The target is the Excinuclease UvrABC ATPase subunit from Flavobacterium, and the binder is a nanobody; residues are numbered sequentially along each chain.

Target sequence: MVELIDFLQGRRISILTPKLKSFSGDLKKVSQEIEDYGFFKLRINGKMIDVDQINTIKTNSNFVFDIDVVIDRLTLNKDNNIISQFLKSLSIALRHGDGSKIVVFLDFDTKEEFRFQMSEDILKNIQL

Starting nanobody, the first baseline: QVQLVESGGGLVQAGGSLRLSCTASGRTFRELEMAWFRQAPGKERDRVSAITPVYSNTWYHDSVKGRFTISRDNAKNTVYLQMNSLKPEDTAVYYCAAPDITVEGGPSLIDYWGQGTQVTVSS

The two are predicted to dock like this:
């Protein structure tokens, strides 16, 4: 945990969780499920798309989709309230992911993407 | 705008192999989903395989699983379809496609297509 926080310290990040891999089904159904859980944004094949705009996309059989759920956005620092928000967002990401325990951090400023598989130690520090 | 150029088609005996290539130009290749479709005479165009842009996750039609392999080389702006254990039923025009999501002015889906390359599998 400390190593992850130190690595991300000072970055403006989005926290994402992979939800569907190579999905060839109905995007409207997926967006409705995501919206029902209270999330507002997806990353679909690398593009950030607001859930309420999915209905303007006509689904066809030509496409497959990697779909990530955007869980939170924050600037990570050592403030106790920010660290508490971060840990809560990791817990939410793991609950809503695909079971792989992978959480994705996207740096807004550098455009770097970091994919972490949550270790047993990190899982012990997260309240569900 | 994206331009796609296929190569590697031809005539092959059943049980043989071919490797199709598709080179993309006009846009950042690593941001594109790349796919192969095929159209046999008298049939609709069907998706054969796809590879996603960020994670490189693959998809295969059930009829080609275990025989065909899609891959991409982002440095060469090229997607490949390795076709092994070919059957006469694989005879078709094979198309490279780049289905793309644009977000400017609201999200929309845009398909880019190559000219196609003929694959003929003789018994």
């Amino acid at each position: 945990m400390v190593e992850l926080i130190d690595f991300l310290q000072g970055r403006r990040i989005s926290i994402l969780t992979p939800k569907l891999k190579s999905f060839s089904g109905d995007l409207k159904k997926v967006s409705q499920e995501i919206e029902d859980y209270g999330f507002f944004k997806l990353r679909i094949n690398g593009k950030m798309i607001d859930v309420d705009q999915i209905n303007t996309i006509k689904t066809n059989s030509n496409f497959v989709f990697d779909i990530d759920v955007v869980i939170d956005r924050l600037t990570l620092n050592k403030d106790n309230n920010i660290i508490s928000q971060f840990l809560k967002s990791l817990s939410i990401a793991l609950r809503h992911g695909d079971g792989s325990k992978i959480v994705v951090f996207l740096d807004f400023d550098t455009k770097e993407e970091f994919r972490f598989q949550m270790s047993e130690d990190i899982l012990k520090n997260i309240q569900l | 705008q994206v331009q796609l150029v296929e190569s590697g088609g031809g005539l092959v005996q059943a049980g043989g192999s071919l490797r199709l290539s598709c080179t993309a130009s006009g846009r950042t290749f690593r941001e594109l989903e790349m796919a192969w479709f095929r159209q046999a005479p008298g049939k609709e165009r069907d998706r054969v395989s796809a590879i996603t842009p960020v994670y490189s996750n693959t998809w295969y039609h059930d009829s080609v699983k275990g025989r065909f392999t899609i891959s991409r080389d982002n440095a060469k702006n090229t997607v490949y379809l390795q076709m092994n254990s070919l059957k006469p039923e694989d005879t078709a025009v094979y198309y490279c496609a780049a289905p793309d999501i644009t977000v400017e002015g609201g999200p929309s889906l845009i398909d880019y297509w190559g000219q196609g390359t003929q694959v003929t599998v003789s018994s």

Structures and outcomes alike are computed, not measured: a model generates each interface, and the effect on binding is predicted from it.

Asn57, in the nanobody's CDR2, packs on the target's Lys21 and Asp66 and hydrogen-bonds to Asp66. Next to it, the backbone of Thr58 hydrogen-bonds to the target's Ser22. What happens when one variant carries both Asn57Asp and Thr58Val? It is predicted to weaken binding by a large margin, and the baseline stands. The model gives no trustworthy placement for the variant, so its new contacts can't be read. One plausible factor is that Asp57 puts a negative charge beside the target's Asp66, but the two edits can't be separated here.

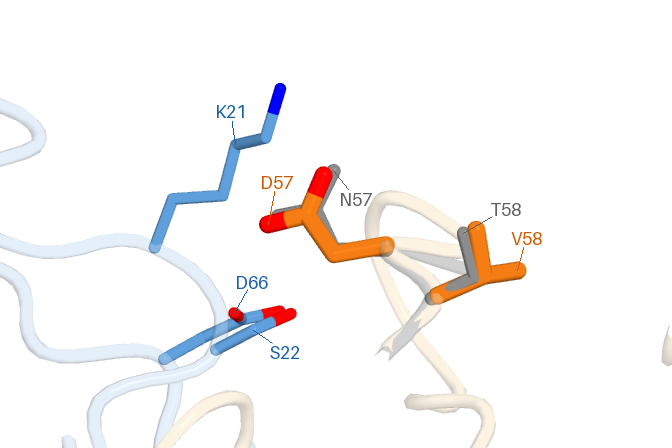
Asn57Asp and Thr58Val laid onto the earlier design's pose, with the old side chains in gray, the new ones in orange and the target's Lys21, Ser22 and Asp66 in blue. Dashes in these pictures mark polar contacts in a single prediction; the text counts only contacts that most of the models share.

Pro107 in CDR3 packs on the target's Ile49, Gln53 and Ile57. Can another small nonpolar residue do its job, as in Pro107Val? The prediction puts the variant level with the baseline, which is kept. Val107 packs on the same three target residues, and its similar size and nonpolar character probably explain why so little changes.

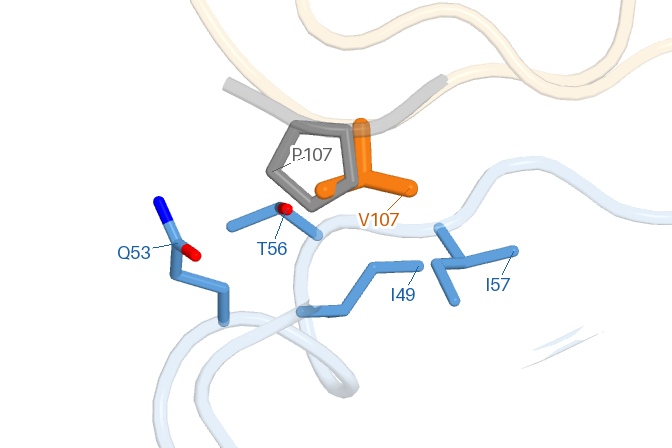
Pro107Val beside the target's Ile49, Gln53, Thr56 and Ile57.

Thr58 touches the target through its backbone, which hydrogen-bonds to Ser22. Does its side chain matter, then, if the only edit is Thr58Ile? The variant comes out far behind in the prediction, so the baseline is unchanged. Again there is no reliable pose to inspect. A backbone contact could in principle survive a side-chain swap, so the listed contacts don't explain the size of this loss. The exchange does remove a hydroxyl and add nonpolar bulk.

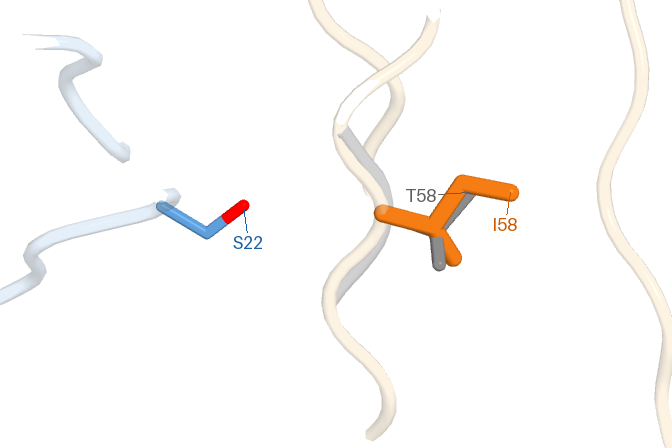
Thr58Ile laid onto the earlier design's pose, near the target's Ser22.

Tyr55 in CDR2 reaches a charged patch of the target. It hydrogen-bonds to Arg43 and Asp68 and packs on Asp66, Asp68 and Arg115. Would a polar side chain without a ring serve as well, as in Tyr55Gln? Binding is predicted to weaken greatly, and the baseline holds. No dependable pose is available for Gln55. Gln can still hydrogen-bond, so the missing aromatic ring is a likely part of the problem.

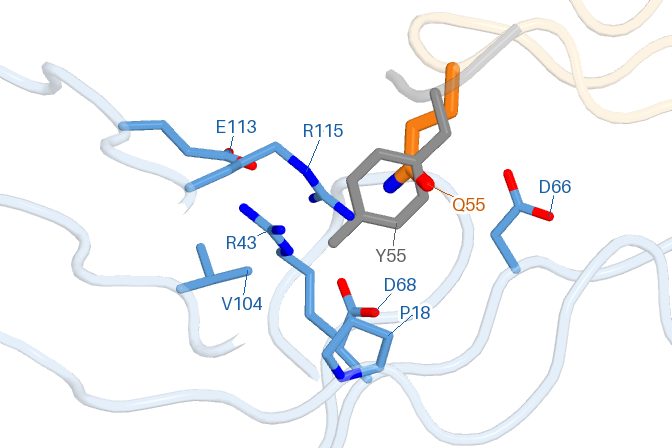
Tyr55Gln among the target's Arg43, Asp66, Asp68, Glu113 and Arg115.

Now take a nonpolar replacement at the same place, Tyr55Leu, together with Ile101Val in CDR3, where Ile101 packs on the target's Ile44, Lys47 and Phe65. How does the pair fare? It falls far behind in the prediction and is not carried forward. The model can't place this variant with confidence either. Leu55 has neither the ring nor the hydroxyl of Tyr, which may contribute, though the share due to Val101 is unknown.

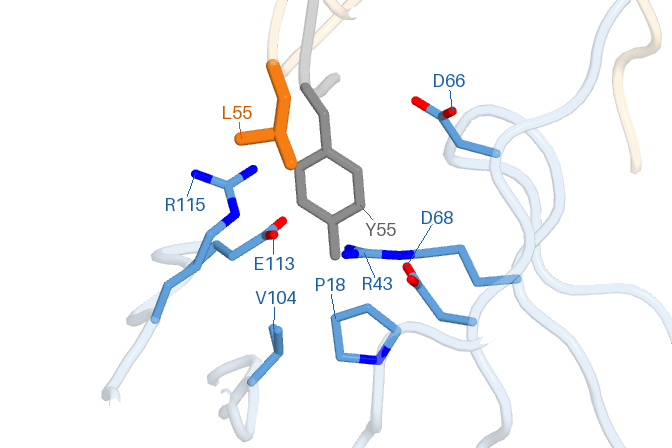
Tyr55Leu laid onto the earlier design's pose, near the target's Arg43, Asp66, Asp68 and Arg115.

If the patch around Tyr55 is charged, could a charged residue suit it? This variant combines Tyr55Arg with Asp100Glu, a CDR3 edit at a residue that only just reaches the target's Lys47. The pair is predicted to weaken binding by a wide margin, leaving the baseline in place. With no trustworthy pose, the new contacts stay unknown. Arg55 would bring positive charge near the target's Arg43 and Arg115, a possible cause, but this variant alone can't say which edit is responsible.

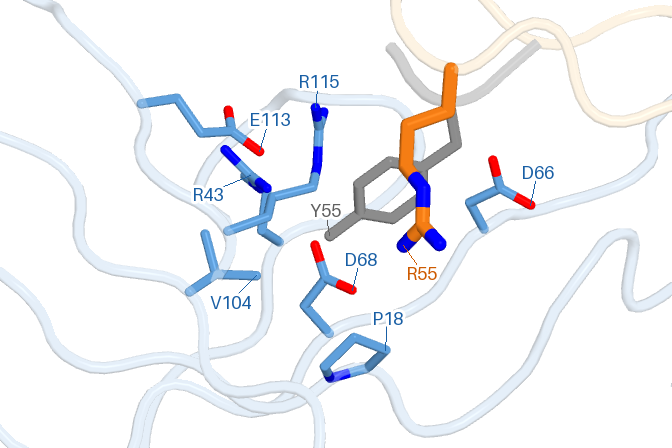
Tyr55Arg laid onto the earlier design's pose, near the target's Arg43, Asp66, Asp68 and Arg115.

Asn57 sits by the target's Asp66 and Lys21, and Asp111 in CDR3 packs on the target's Phe63. What do Asn57Arg and Asp111Glu do together? The variant comes out well behind, and the baseline remains. Its pose is too uncertain to read. Arg57 carries a charge opposite to Asp66 but the same as Lys21, so a neutral residue may suit this spot better; the second edit leaves that inference open.

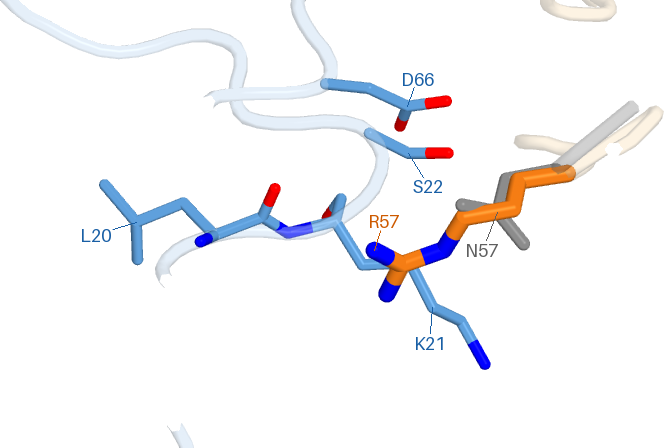
Asn57Arg laid onto the earlier design's pose, near the target's Lys21, Ser22 and Asp66.

Back at Tyr55, is a hydroxyl enough without the ring? Tyr55Thr tests this as a single edit. Binding is again predicted to be much weaker, and Tyr55 stays. The model settles on no clear placement for Thr55. Its side chain is much smaller than that of Tyr and has no aromatic face, so it probably can't replace the packing on Asp66, Asp68 and Arg115.

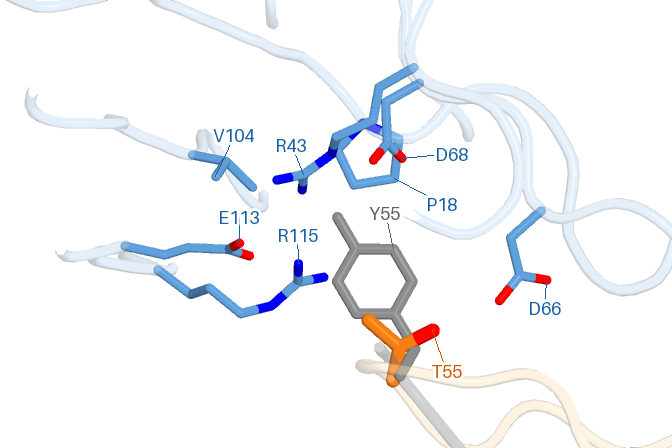
Tyr55Thr among the target's Arg43, Asp66, Asp68, Glu113 and Arg115.

The earlier Arg55 variant also changed Asp100. What if Tyr55Arg is made alone, with Asp100 left as it is? The prediction still shows a large loss, and the baseline is retained. There is no reliable pose, but the comparison is informative: Arg55 is enough by itself to do the damage. Losing the ring while adding a charge like those of Arg43 and Arg115 is a reasonable explanation.

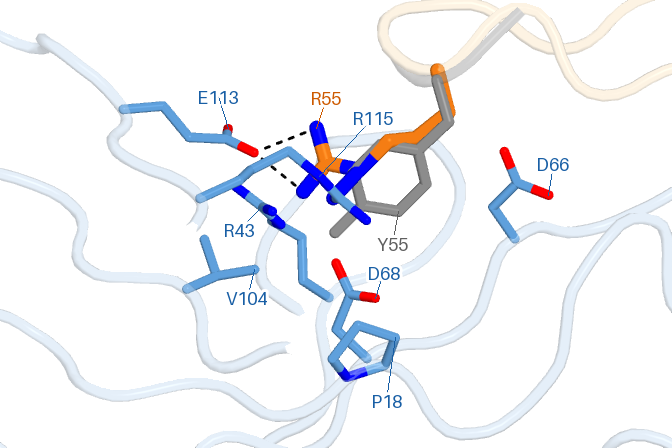
Tyr55Arg as a single edit, among the target's Arg43, Asp66, Asp68, Glu113 and Arg115.

What about the opposite charge? Tyr55Asp is paired with Thr58Arg, the latter at the position whose backbone hydrogen-bonds to the target's Ser22. This variant, too, is predicted to bind far more weakly, so neither edit is kept. Its contacts can't be read with confidence. Asp55 would set a negative charge near the target's Asp66 and Asp68, which may hurt, but Arg58 could be contributing as well.

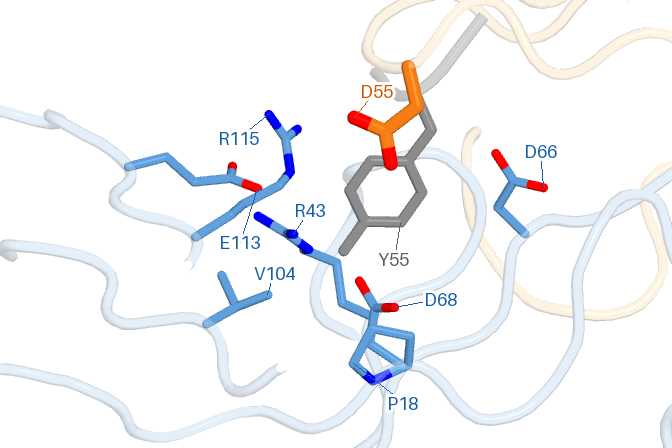
Tyr55Asp laid onto the earlier design's pose, near the target's Arg43, Asp66, Asp68 and Arg115.

Pro53 in CDR2 packs on the target's Asn45. How much can so small a contact matter when the edit is Pro53Ala? A great deal, according to the prediction: the variant lands far behind the baseline, which stays. Here the pose can be read. Ala53 has no steady contact with the target, and Glu33 loses its hydrogen bond to the backbone of Val64. Tyr55 gains hydrogen bonds to Glu113 and Arg115 but no longer packs on Asp68. The smaller Ala side chain likely accounts for the lost packing on Asn45, though perhaps not for the whole drop.

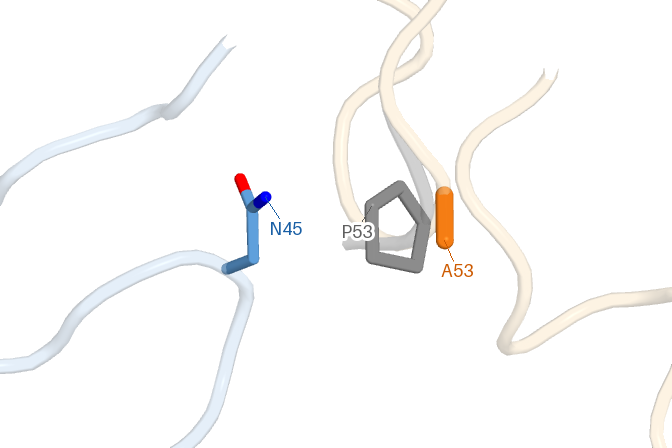
Pro53Ala beside the target's Asn45.

Thr102, in CDR3, has no steady contact with the target. Can Thr102Val make any difference from there? It is predicted to strengthen binding, and Val102 is carried forward in the new baseline. Val102 makes no steady contact either. The one recorded change is nearby, where the backbone of Pro107 gains a hydrogen bond to the target's Thr56. That may help, but the contacts don't show how the edit would cause it.

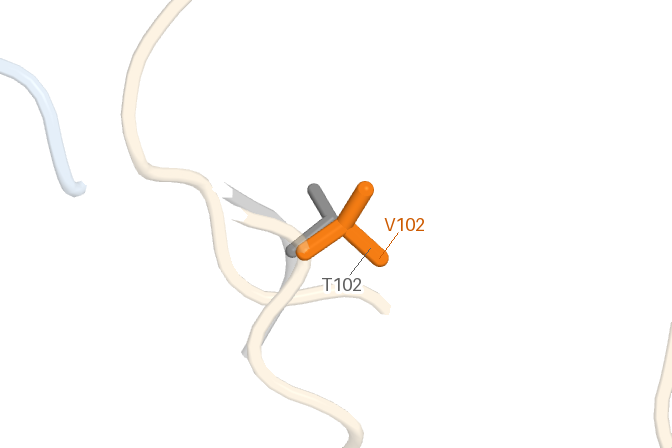
Thr102Val, with no target residue close enough to be drawn.

With Val102 in place, what if the side chain at position 55 is removed altogether, by Tyr55Gly? The variant falls far behind in the prediction, and the baseline keeps Tyr55. No confident placement emerges. Gly has no side chain with which to pack on Asp66 or hydrogen-bond to Arg43 and Asp68, which fits the large loss.

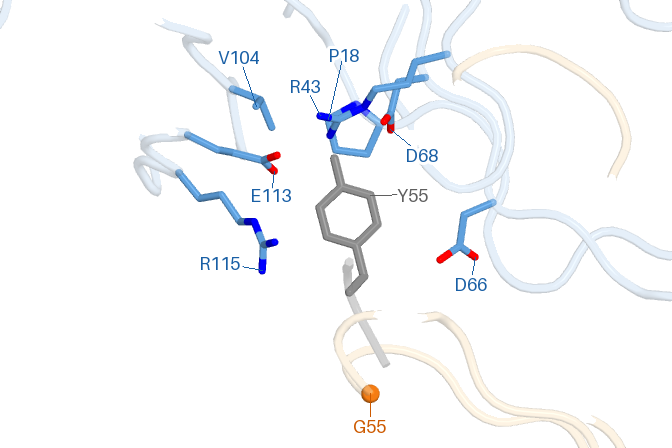
Tyr55Gly laid onto the earlier design's pose, near the target's Arg43, Asp66, Asp68 and Arg115.

Glu33 in CDR1 hydrogen-bonds to the target's Asn45 and to the backbone of Val64, and also packs on Val64. Asp111 packs on Phe63. What follows from Glu33Gln plus Asp111Glu? The variant is predicted to weaken binding, by less than the large losses above, and the baseline stands. Gln33 keeps the bond to the backbone of Val64 and packs on Phe63 and Val64, but its bond to Asn45 is gone. Glu111 still packs on Phe63, while Arg47 stops packing on Val64. The lost bond to Asn45 is a plausible cause, not a proven one, since both edits came together.

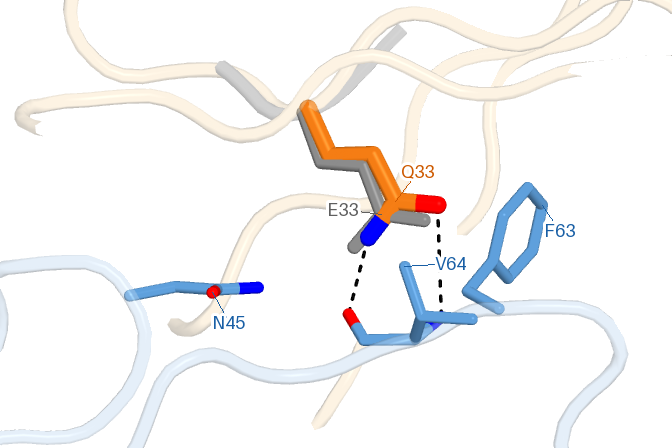
Glu33Gln beside the target's Asn45, Phe63 and Val64.

Pro99 and Asp111, both in CDR3, each pack on the target's Phe63. What if Pro99Leu is combined with Asp111Glu? The pair comes out ahead in the prediction, so Leu99 and Glu111 join Val102 in the baseline. Leu99 packs on Phe63 and also Phe65, while Glu111 keeps Phe63 and adds a hydrogen bond to Ser61. Elsewhere, Arg47 gains a hydrogen bond to Ser24, and Tyr55 gains them to Glu113 and Arg115. The larger nonpolar side chain of Leu99 probably favors the contact with two aromatic residues, but the gain belongs to the pair.

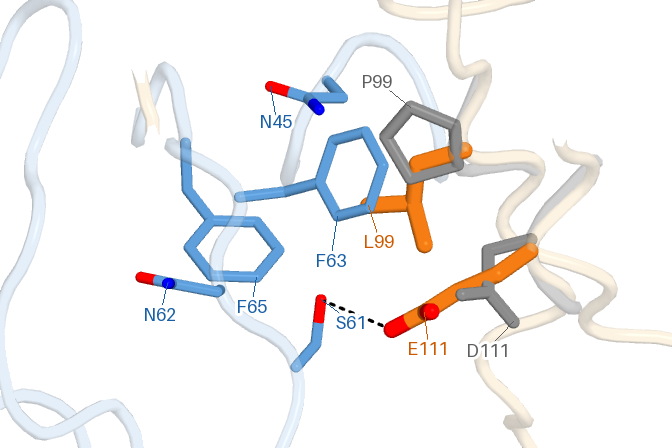
Pro99Leu and Asp111Glu near the target's Asn45, Ser61, Asn62, Phe63 and Phe65.

Does the new baseline depend on Glu111, with its hydrogen bond to Ser61? Glu111Thr puts a shorter, uncharged residue there. The predicted binding is essentially unchanged, and Glu111 is kept. Thr111 loses the bond to Ser61 yet still packs on Phe63. Tyr55 regains its packing on Asp68, while Arg47 loses its packing on Val64. Retained contact with Phe63 may be why the position tolerates the change.

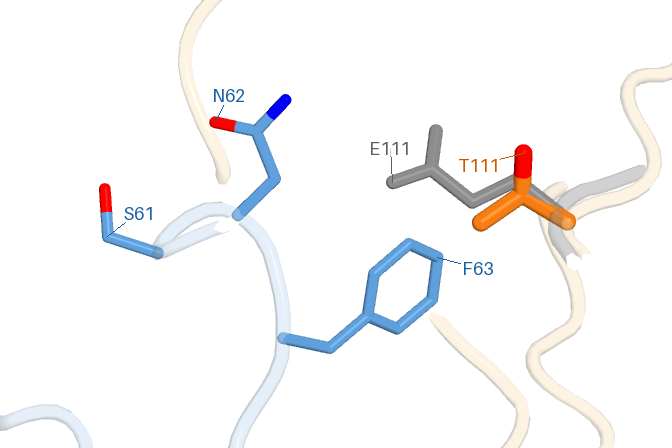
Glu111Thr beside the target's Ser61, Asn62 and Phe63.

The best design overall therefore carries Thr102Val, Pro99Leu and Asp111Glu, and is predicted to bind better than the starting nanobody.

Final nanobody: QVQLVESGGGLVQAGGSLRLSCTASGRTFRELEMAWFRQAPGKERDRVSAITPVYSNTWYHDSVKGRFTISRDNAKNTVYLQMNSLKPEDTAVYYCAALDIVVEGGPSLIEYWGQGTQVTVSS

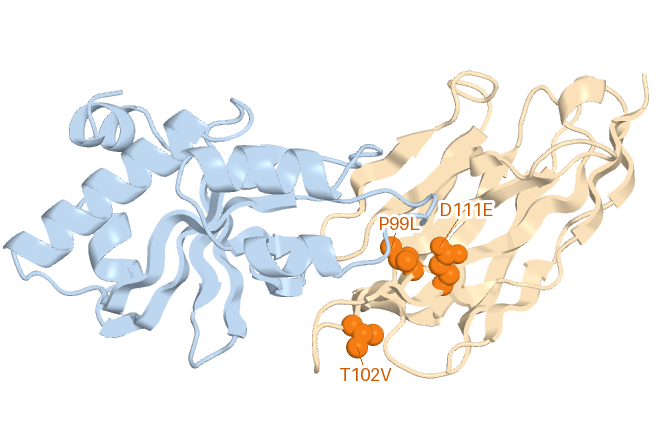
The whole final complex, with the target in pale blue, the nanobody in pale orange and the side chains that differ from the start as orange spheres.

What, then, does this target want from a binder? The predictions favor an aromatic residue with a hydroxyl at position 55, facing Arg43, Asp66, Asp68, Glu113 and Arg115: Gln, Thr, Arg and Gly each fail there alone, and Leu and Asp fail in pairs. They favor neutral, polar Asn57 between Lys21 and Asp66, although both charged replacements were tested alongside other edits. Thr58 is best left alone, since Ile fails by itself for reasons the contacts don't reveal. Pro53 is worth keeping against Asn45, and Glu33 probably is too, for its bonds to Asn45 and the backbone of Val64.

CDR3 looks more forgiving. Small nonpolar residues suit position 107, against Ile49, Gln53 and Ile57. A larger nonpolar residue at 99 appears to suit Phe63 and Phe65, though it was tested only with Glu111. Position 111 accepts Glu or Thr while contact with Phe63 lasts, and Val102 helps without touching the target. The main things to avoid are losing the ring at 55, placing charge at 57 and trimming Pro53.